# A helical minibinder against a bacterial DUF1844 protein

The starting design was a 94-residue minibinder that laid its third, fourth and fifth helices against a helix and an adjoining loop of its target, a bacterial DUF1844 domain-containing protein.

Starting design: PSKEEKEEFKKKFNKALEVAAEAVEKGLSREEILEKVAEAMGIKPKELRMLPHFFLYIVARAKRAVKKGRKKNFPPEPEQTIDFYAEQYLFVKN

Target: MSAGDERDVHFLGLVFSLHAAAMQQLGKLVSPLSGQTERDLGAARQTIDLLESLSRKTRGNLSRDEERALQDILTQLRLNYVDERKKGETTPAPDAATEAPRAASDSAD

Predicted structure:
């Protein structure tokens, strides 16, 4: 086992935090503060770009587990991003104007 | 995660919410809350520090609950939320 195979708690904490932030921005994870989904695909794209930058900057310096986690996360996020973009592209013209309620509920739980 | 692992996670997650709400109401420090949540989740504090968004979620939920006078009987979390955090939790647990 090489010295590079150990998990870095702080690095994985960062990666998992960015994963959660991106999922929240994709509308796939509720916001801790509001308890509701708060979709923002622009922010999701930026978060994915951050993870891609981390992947490039850390190339050759990650443990096997860290590399697999980061690449699996990036693959998942890219697919989810494309899927969420496609929902916006296939939404009917404004005559249907159907968007998930974003301000209809009060501040509960 | 298997069906059994997900159900076990749900039980620990609910316990962690109760423990966190009680700790928040008592005014315990962030570190004290983290230690109590880690114990409820059956992991070490260092493992919970790998999941800062999960910990933030628990604390935020606990704080909202305390504002409403609730410390137990939490409503079920969305299945997507459970699925996501269970996967992260199982990664750090092993």
């Amino acid at each position: 086992m090489s010295a590079g195979d150990e998990r870095d708690v702080h690095f994985l904490g960062l990666v998992f935090s960015l994963h959660a932030a991106a999922m929240q921005q994709l509308g796939k994870l509720v916001s801790p503060l509001s308890g509701q989904t708060e979709r923002d695909l622009g922010a999701a794209r930026q978060t994915i770009d951050l993870l891609e930058s981390l992947s490039r900057k850390t190339r050759g310096n990650l443990s096997r587990d860290e590399e697999r986690a980061l690449q699996d996360i990036l693959t998942q996020l890219r697919l989810n991003y494309v899927d969420e973009r496609k929902k916006g592209e296939t939404t009917p013209a404004p005559d249907a104007a159907t968007e998930a309620p974003r301000a209809a509920s009060d501040s509960a739980d | 995660p298997s069906k059994e692992e997900k159900e076990e996670f749900k039980k620990k997650f609910n316990k962690a919410l109760e423990v966190a709400a009680e700790a928040v109401e008592k005014g315990l420090s962030r570190e004290e809350i983290l230690e109590k949540v880690a114990e409820a989740m059956g992991i070490k504090p260092k493992e919970l520090r790998m999941l800062p968004h999960f910990f933030l979620y628990i604390v935020a939920r606990a704080k909202r609950a305390v504002k409403k006078g609730r410390k137990k009987n939490f409503p079920p979390e969305p299945e997507q939320t459970i699925d996501f955090y269970a996967e992260q939790y199982l990664f750090v647990k092993n």

At one end, binder Met50 and Phe91 met target Leu12. In the middle, binder Phe84 and Gln88 covered the helical face from target Phe16 to Met23. At the other end, binder Tyr57, Arg64 and Thr81 reached the target loop around Leu29 and Pro32. All structures and binding effects here, however plausible, were computed and not measured.

## A21V/H53N

The first step changed binder Ala21, which had no lasting target contact, and His53, which lay against target Ala20 and Pro32 and hydrogen-bonded to Gln24. The modelled interface improved, and both mutations were kept. Asn53 hydrogen-bonded to target Ser17 and still touched Ala20, while binder Val21 stayed clear of the target. The compact amide probably suited these small neighbours, though the two mutations were not separated.

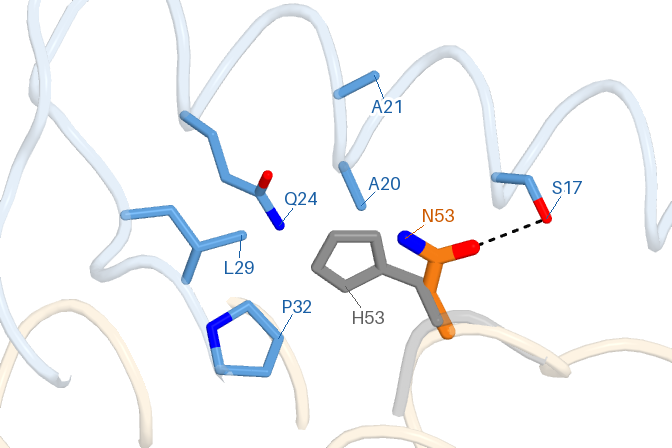
H53N (old side chain gray, new orange) with target Ser17, Ala20, Gln24 and Pro32 in blue. These views use one predicted model apiece and draw its polar contacts as dashes; the text follows the consensus of the predictions, so the two can differ.

## L51F/N53T/V92M

Binder Leu51 rested on target Phe16, Asn53 bonded to Ser17, and the Val92 backbone bonded to Arg7. With all three replaced, the modelled interface deteriorated. Phe51 and Met92 preserved their predecessors' contacts, but Thr53 reached only target Ala20, making the loss of Ser17 a likely cause.

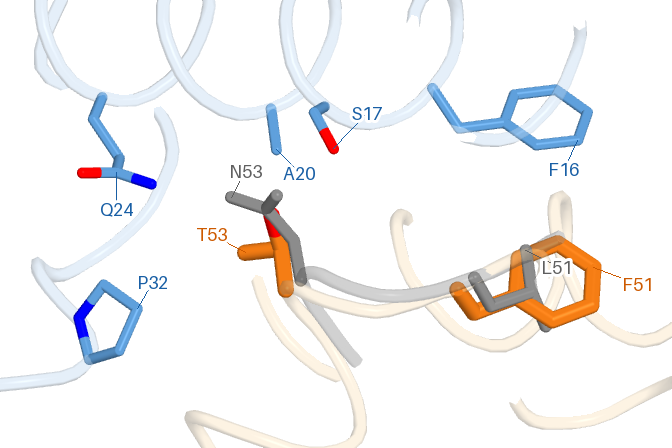
N53T and L51F beside target Phe16, Ser17 and Ala20.

## L51P/R64E/P78Q

This step altered binder Leu51, on target Phe16; Arg64, bonded to the Pro32 backbone; and Pro78, grazing Val30. The modelled interface deteriorated sharply, and no reliable pose emerged. Proline may have distorted the binder loop, and glutamate cannot donate arginine's hydrogen bond, but both explanations remained guesses.

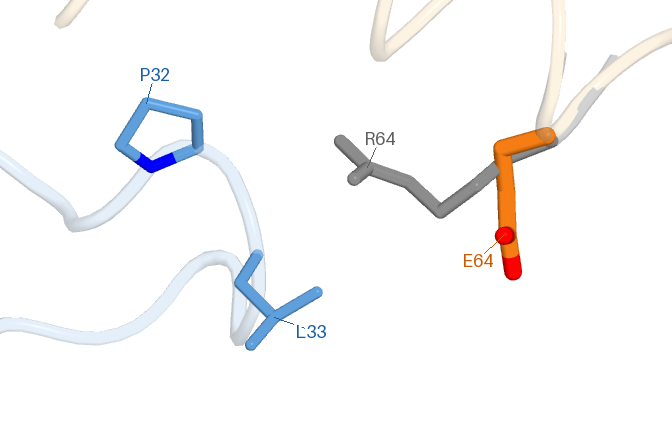
R64E, laid onto the earlier design's pose, near target Pro32 and Leu33.

## R49P/A60G/T81N

In the best design so far, binder Arg49 brushed target Val9 and Gly13, Ala60 brushed Pro32, and Thr81 leaned on Leu29. These mutations improved the modelled interface and were carried forward.

Pro49 settled against target Val9 and His10, while Gly60 had no steady partner. Asn81 kept target Leu29 and added Val30, hydrogen-bonding to its backbone. Loops often leave backbone groups free for an amide to pair with. The gains at both ends plausibly outweighed losses elsewhere, including binder Val92's bond to target Arg7.

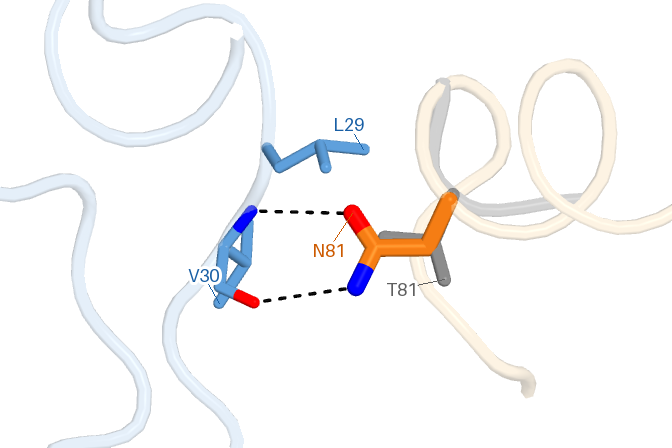
T81N with target Leu29 and Val30.

## Y85W/F91E

Binder Tyr85 skimmed target Leu29, whereas Phe91 sat among Arg7, Leu12, Phe16, Asp65 and Ala69. After the exchange, the modelled interface deteriorated. Trp85 just reached target Ala20, and Glu91 held its backbone bond to Arg7 but packed only against Phe16. A carboxylate probably suited this partly greasy site, next to an aspartate, less well than a ring.

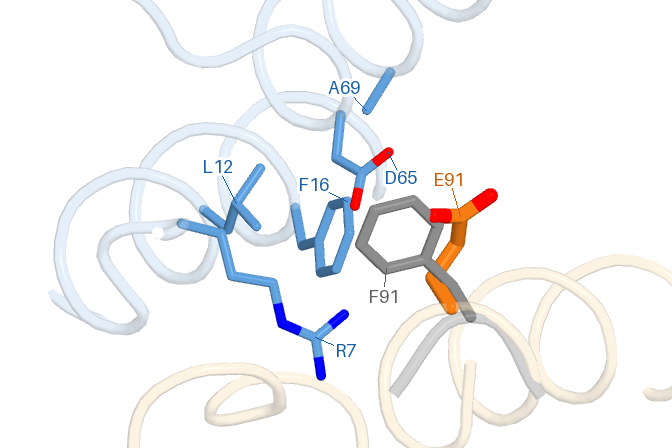
F91E among target Arg7, Leu12, Phe16, Asp65 and Ala69.

## E47I/K93L

Neither Glu47 nor Lys93 of the binder touched the target consistently. The modelled interface improved when they were replaced, giving a new best design so far. Ile47 only grazed target Val9, Leu93 found no partner, and binder Arg64 lost its bond to target Pro32. The contacts did not explain the gain.

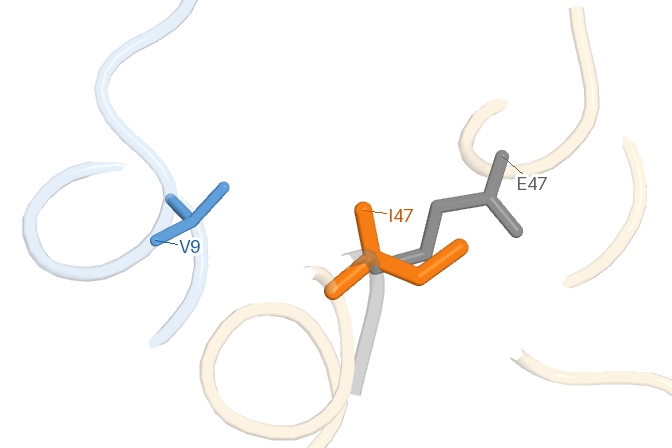
E47I near target Val9.

## K46E/Q88I

Binder Lys46 lightly touched target Val9, while Gln88 lay against Phe16 and hydrogen-bonded to its backbone. Here the modelled interface deteriorated badly. Glu46 still grazed Val9 and Ile88 still met Phe16, but isoleucine has no polar side-chain group. The missing bond was the likelier culprit, although the charge reversal could have contributed.

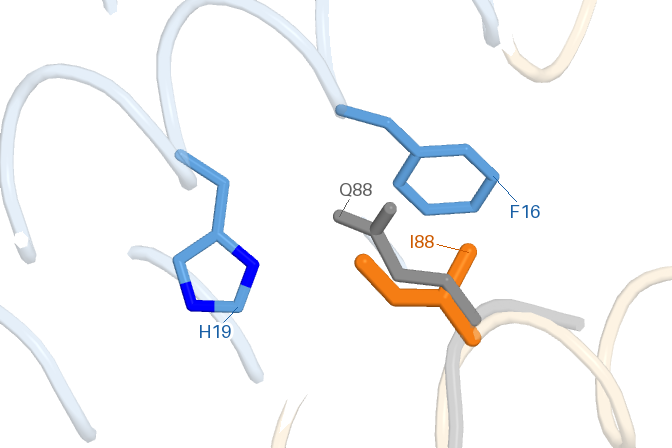
Q88I with target Phe16 and His19.

## R30H/I47Y

The next step changed binder Arg30, off the interface, and Ile47, at the edge of target Val9. The modelled interface deteriorated. His30 made no steady contact and Tyr47 pressed more fully on Val9, yet binder Arg61 left target Pro32. Extra packing at one end may have come at a cost to the other.

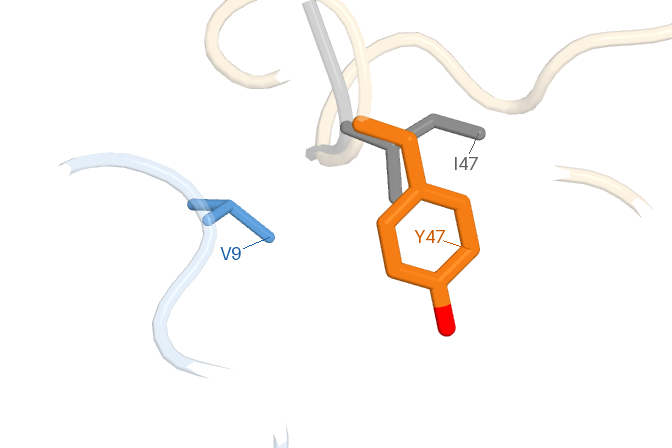
I47Y beside target Val9.

## I47Y/K68L

Binder Ile47, grazing target Val9, again became tyrosine, this time alongside a mutation of the noncontacting Lys68. The modelled interface was essentially unchanged, and neither mutation was kept. Tyr47 merely brushed Val9, and Leu68 had no regular partner. Binder Arg64 gained bonds to the backbone of target Leu33 and Ser34, with no apparent net benefit.

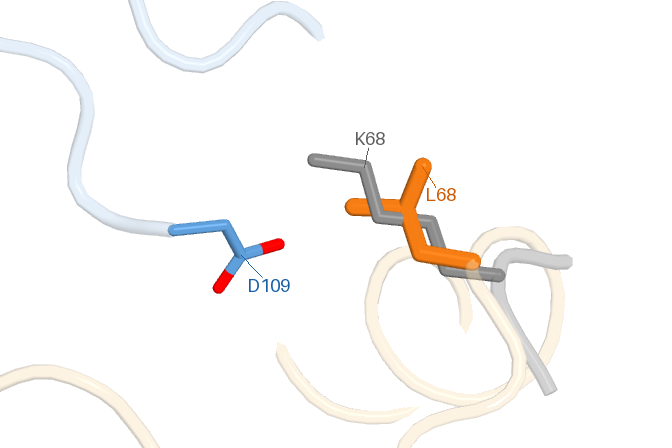
K68L shown with target Asp109.

## L51Q/N81R

Binder Leu51 by now only skimmed target Phe16, while Asn81 held Leu29 and Val30. Mutating both made the modelled interface deteriorate severely, leaving no dependable pose to inspect. Arginine may have been too long for asparagine's backbone bond, or position 51 may have needed a hydrophobic residue.

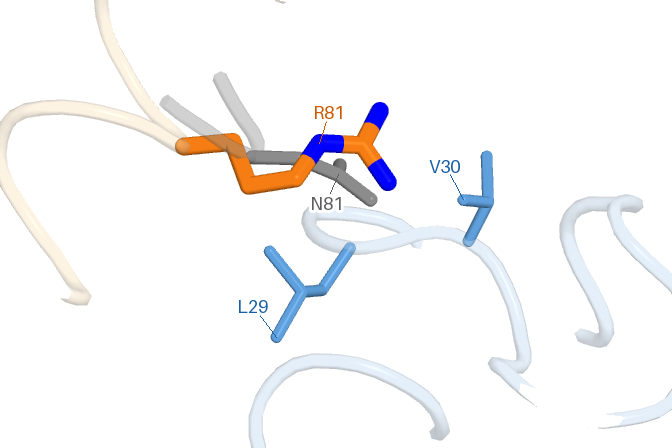
N81R with target Leu29 and Val30.

## R30H/I47Y/Q88I

This step combined mutations at binder Arg30, off the interface, Ile47, near target Val9, and Gln88, bonded to the Phe16 backbone. The modelled interface deteriorated greatly. His30 and Tyr47 behaved as in R30H/I47Y, and Ile88 touched Phe16 without the bond. Because that pair alone had cost less, the comparison pointed to Q88I, probably through the lost hydrogen bond.

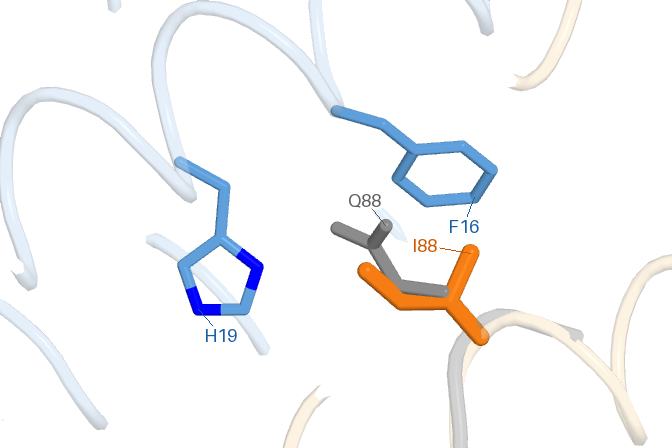
Q88I beside target Phe16 and His19.

## K46M/N53D/N81D

Binder Lys46 brushed target Val9; Asn53 now lay across Phe16, Ser17 and Ala20; and Asn81 engaged Leu29 and Val30. A steep deterioration of the modelled interface followed. Met46 still brushed Val9, Asp53 bonded to Ser17, and Asp81 kept asparagine's contacts, although binder Arg61 and Pro78 slipped off the target loop. Hydrogen bonds were thus available, but stripping water from two carboxylates may have been costly.

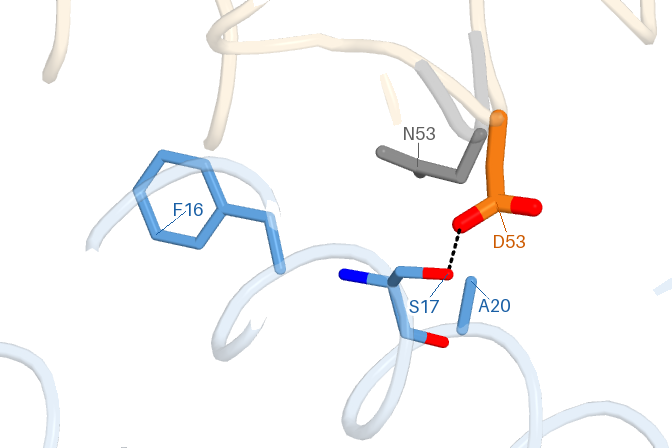
N53D with target Phe16, Ser17 and Ala20.

## G60S/N81W

Binder Gly60 lay just within reach of target Pro32 and Leu33, and Asn81 bonded to the Val30 backbone. With larger residues at both, the modelled interface deteriorated markedly. Ser60 grazed Pro32, Trp81 retained only Leu29, and binder Pro49 lost target Val9 and His10. The bulky ring may have both broken the loop bond and disturbed the binder's seating.

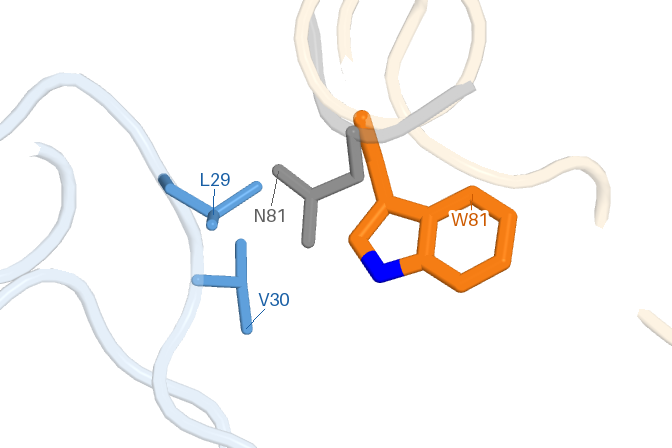
N81W beside target Leu29 and Val30.

## E4K/I47Y

Binder Glu4 had no stable target contact, and Ile47 a faint one with target Val9. Under this pair of mutations the modelled interface deteriorated. Lys4 and Tyr47 showed the same contact pattern, so the interface offered no clear reason.

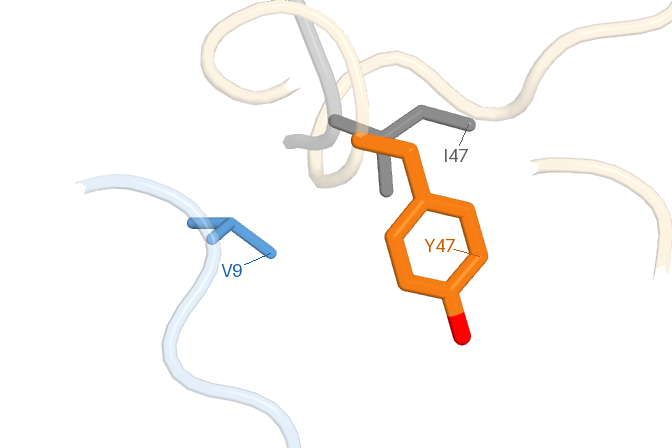
I47Y near target Val9.

## K46Y/F84L/Q88Y

Binder Lys46 skimmed target Val9, Phe84 spanned His19, Ala20, Met23 and Leu29, and Gln88 bonded to Phe16. The modelled interface deteriorated substantially, and the binder shifted. Tyr46 packed against Val9, and Tyr88 kept the Phe16 bond while adding one to His19, but Leu84 reached only Leu29. Losing the aromatic bridge between the target's helix and loop probably outweighed those additions.

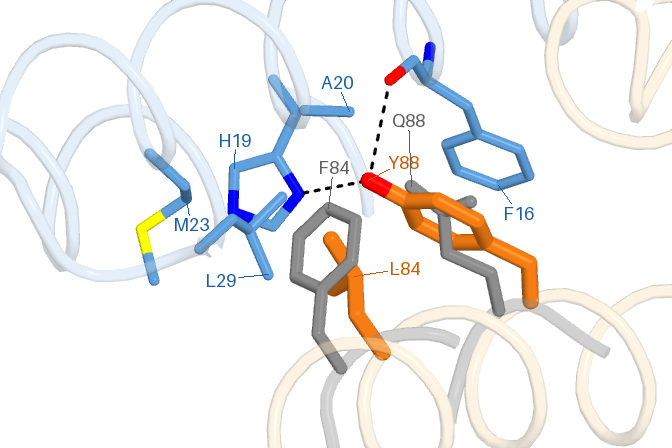
F84L and Q88Y with target Phe16, His19, Ala20, Met23 and Leu29.

## Q80N/N81A/Q88I

Three binder amides changed: Gln80, resting on target Lys28, and Asn81 and Gln88, bonded to the backbones of Val30 and Phe16. The modelled interface deteriorated heavily. Asn80 found the Lys28 backbone, but Ala81 scarcely met Leu29 and Ile88 offered only packing. One new hydrogen bond apparently could not replace those removed.

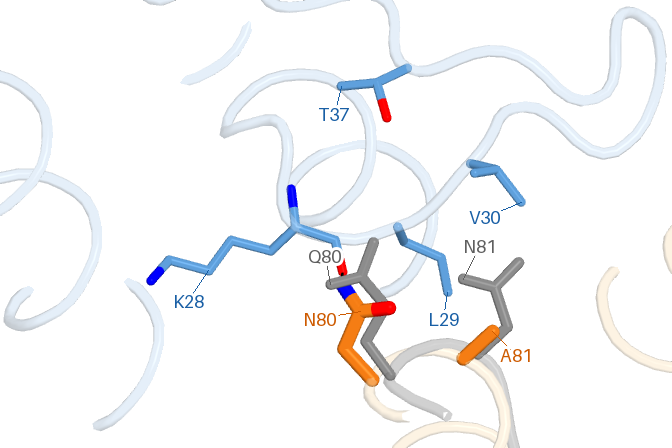
Q80N and N81A near target Lys28, Leu29 and Val30.

## P49A/L51K/N81Q

Binder Pro49 sat on target Val9 and His10, Leu51 grazed Phe16, and Asn81 held Leu29 and Val30. Replacing them caused a large deterioration of the modelled interface, with no trustworthy pose. Every variant putting proline or a polar residue at position 51 ended this way, hinting that leucine supported the binder loop, though it was never mutated alone.

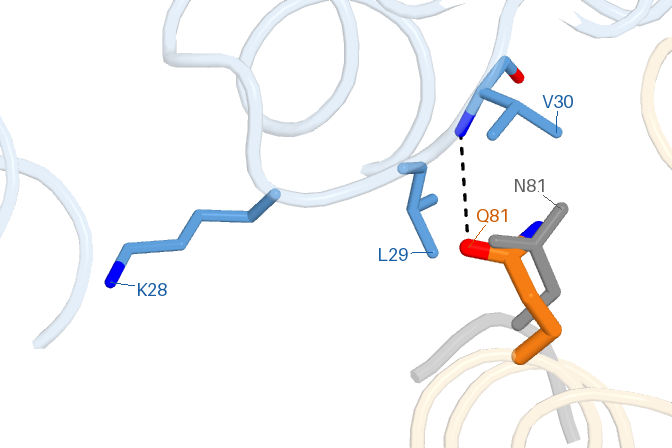
N81Q with target Lys28, Leu29 and Val30.

## R64E/Q80A

Binder Arg64 lay against target Leu33, and Gln80 against Lys28. The modelled interface deteriorated strongly. Glu64 only brushed Pro32, Ala80 hardly reached Lys28 and Leu29, and binder Arg61 lost target Pro32. Shorter side chains and a reversed charge likely loosened the predicted hold on the loop.

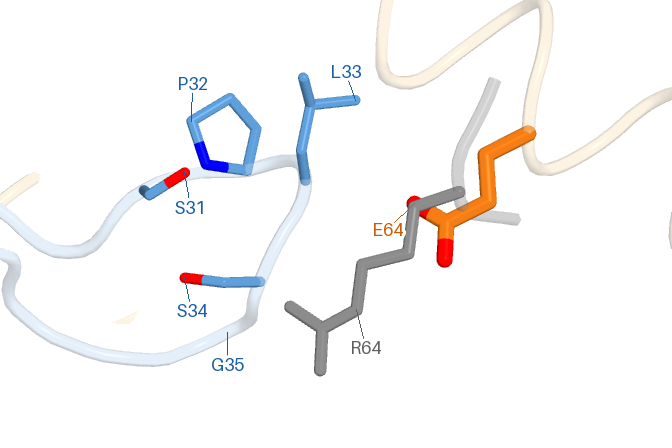
R64E beside the target loop from Ser31 to Gly35.

## The design carrying A21V/E47I/R49P/H53N/A60G/T81N/K93L

The best design overall came from the E47I/K93L step. Its modelled interface was greatly improved over the start, and its pose was confidently predicted.

Final sequence: PSKEEKEEFKKKFNKALEVAVEAVEKGLSREEILEKVAEAMGIKPKILPMLPNFFLYIVGRAKRAVKKGRKKNFPPEPEQNIDFYAEQYLFVLN

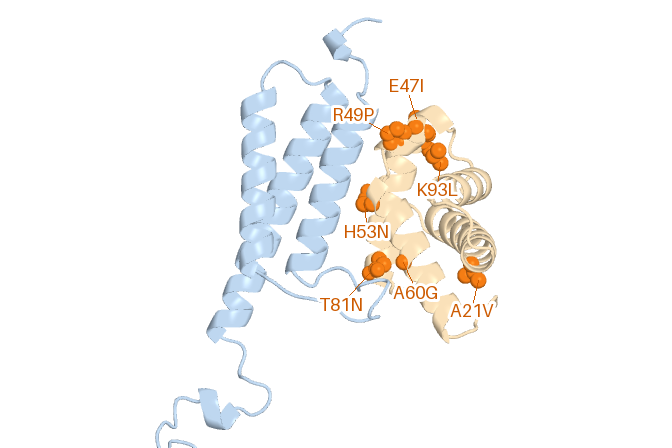
The final complex, with the target pale blue, the binder pale orange and the mutated side chains as orange spheres.

## What this target wanted

Along the target helix, the predictions favored nonpolar packing: binder Pro49 and Met50 on target Val9, Pro52 on Gly13, and aromatic rings at Phe84 and Phe91, each spanning several target residues. They also favored neutral amides, with binder Asn53 beside target Ser17, Asn81 bonded to the Val30 backbone and Gln88 bonded to the Phe16 backbone. Long side chains at binder Tyr57, Arg61, Arg64 and Gln80 covered the target loop.

Since mutations came in groups, most cautions were inferences. The predictions favored keeping binder Leu51 and avoiding acids at positions 53, 64, 81 and 91, a smaller residue at 84, and isoleucine at 88. Tyrosine at 47 brought no evident gain, and every variant that replaced Asn81 fared far worse.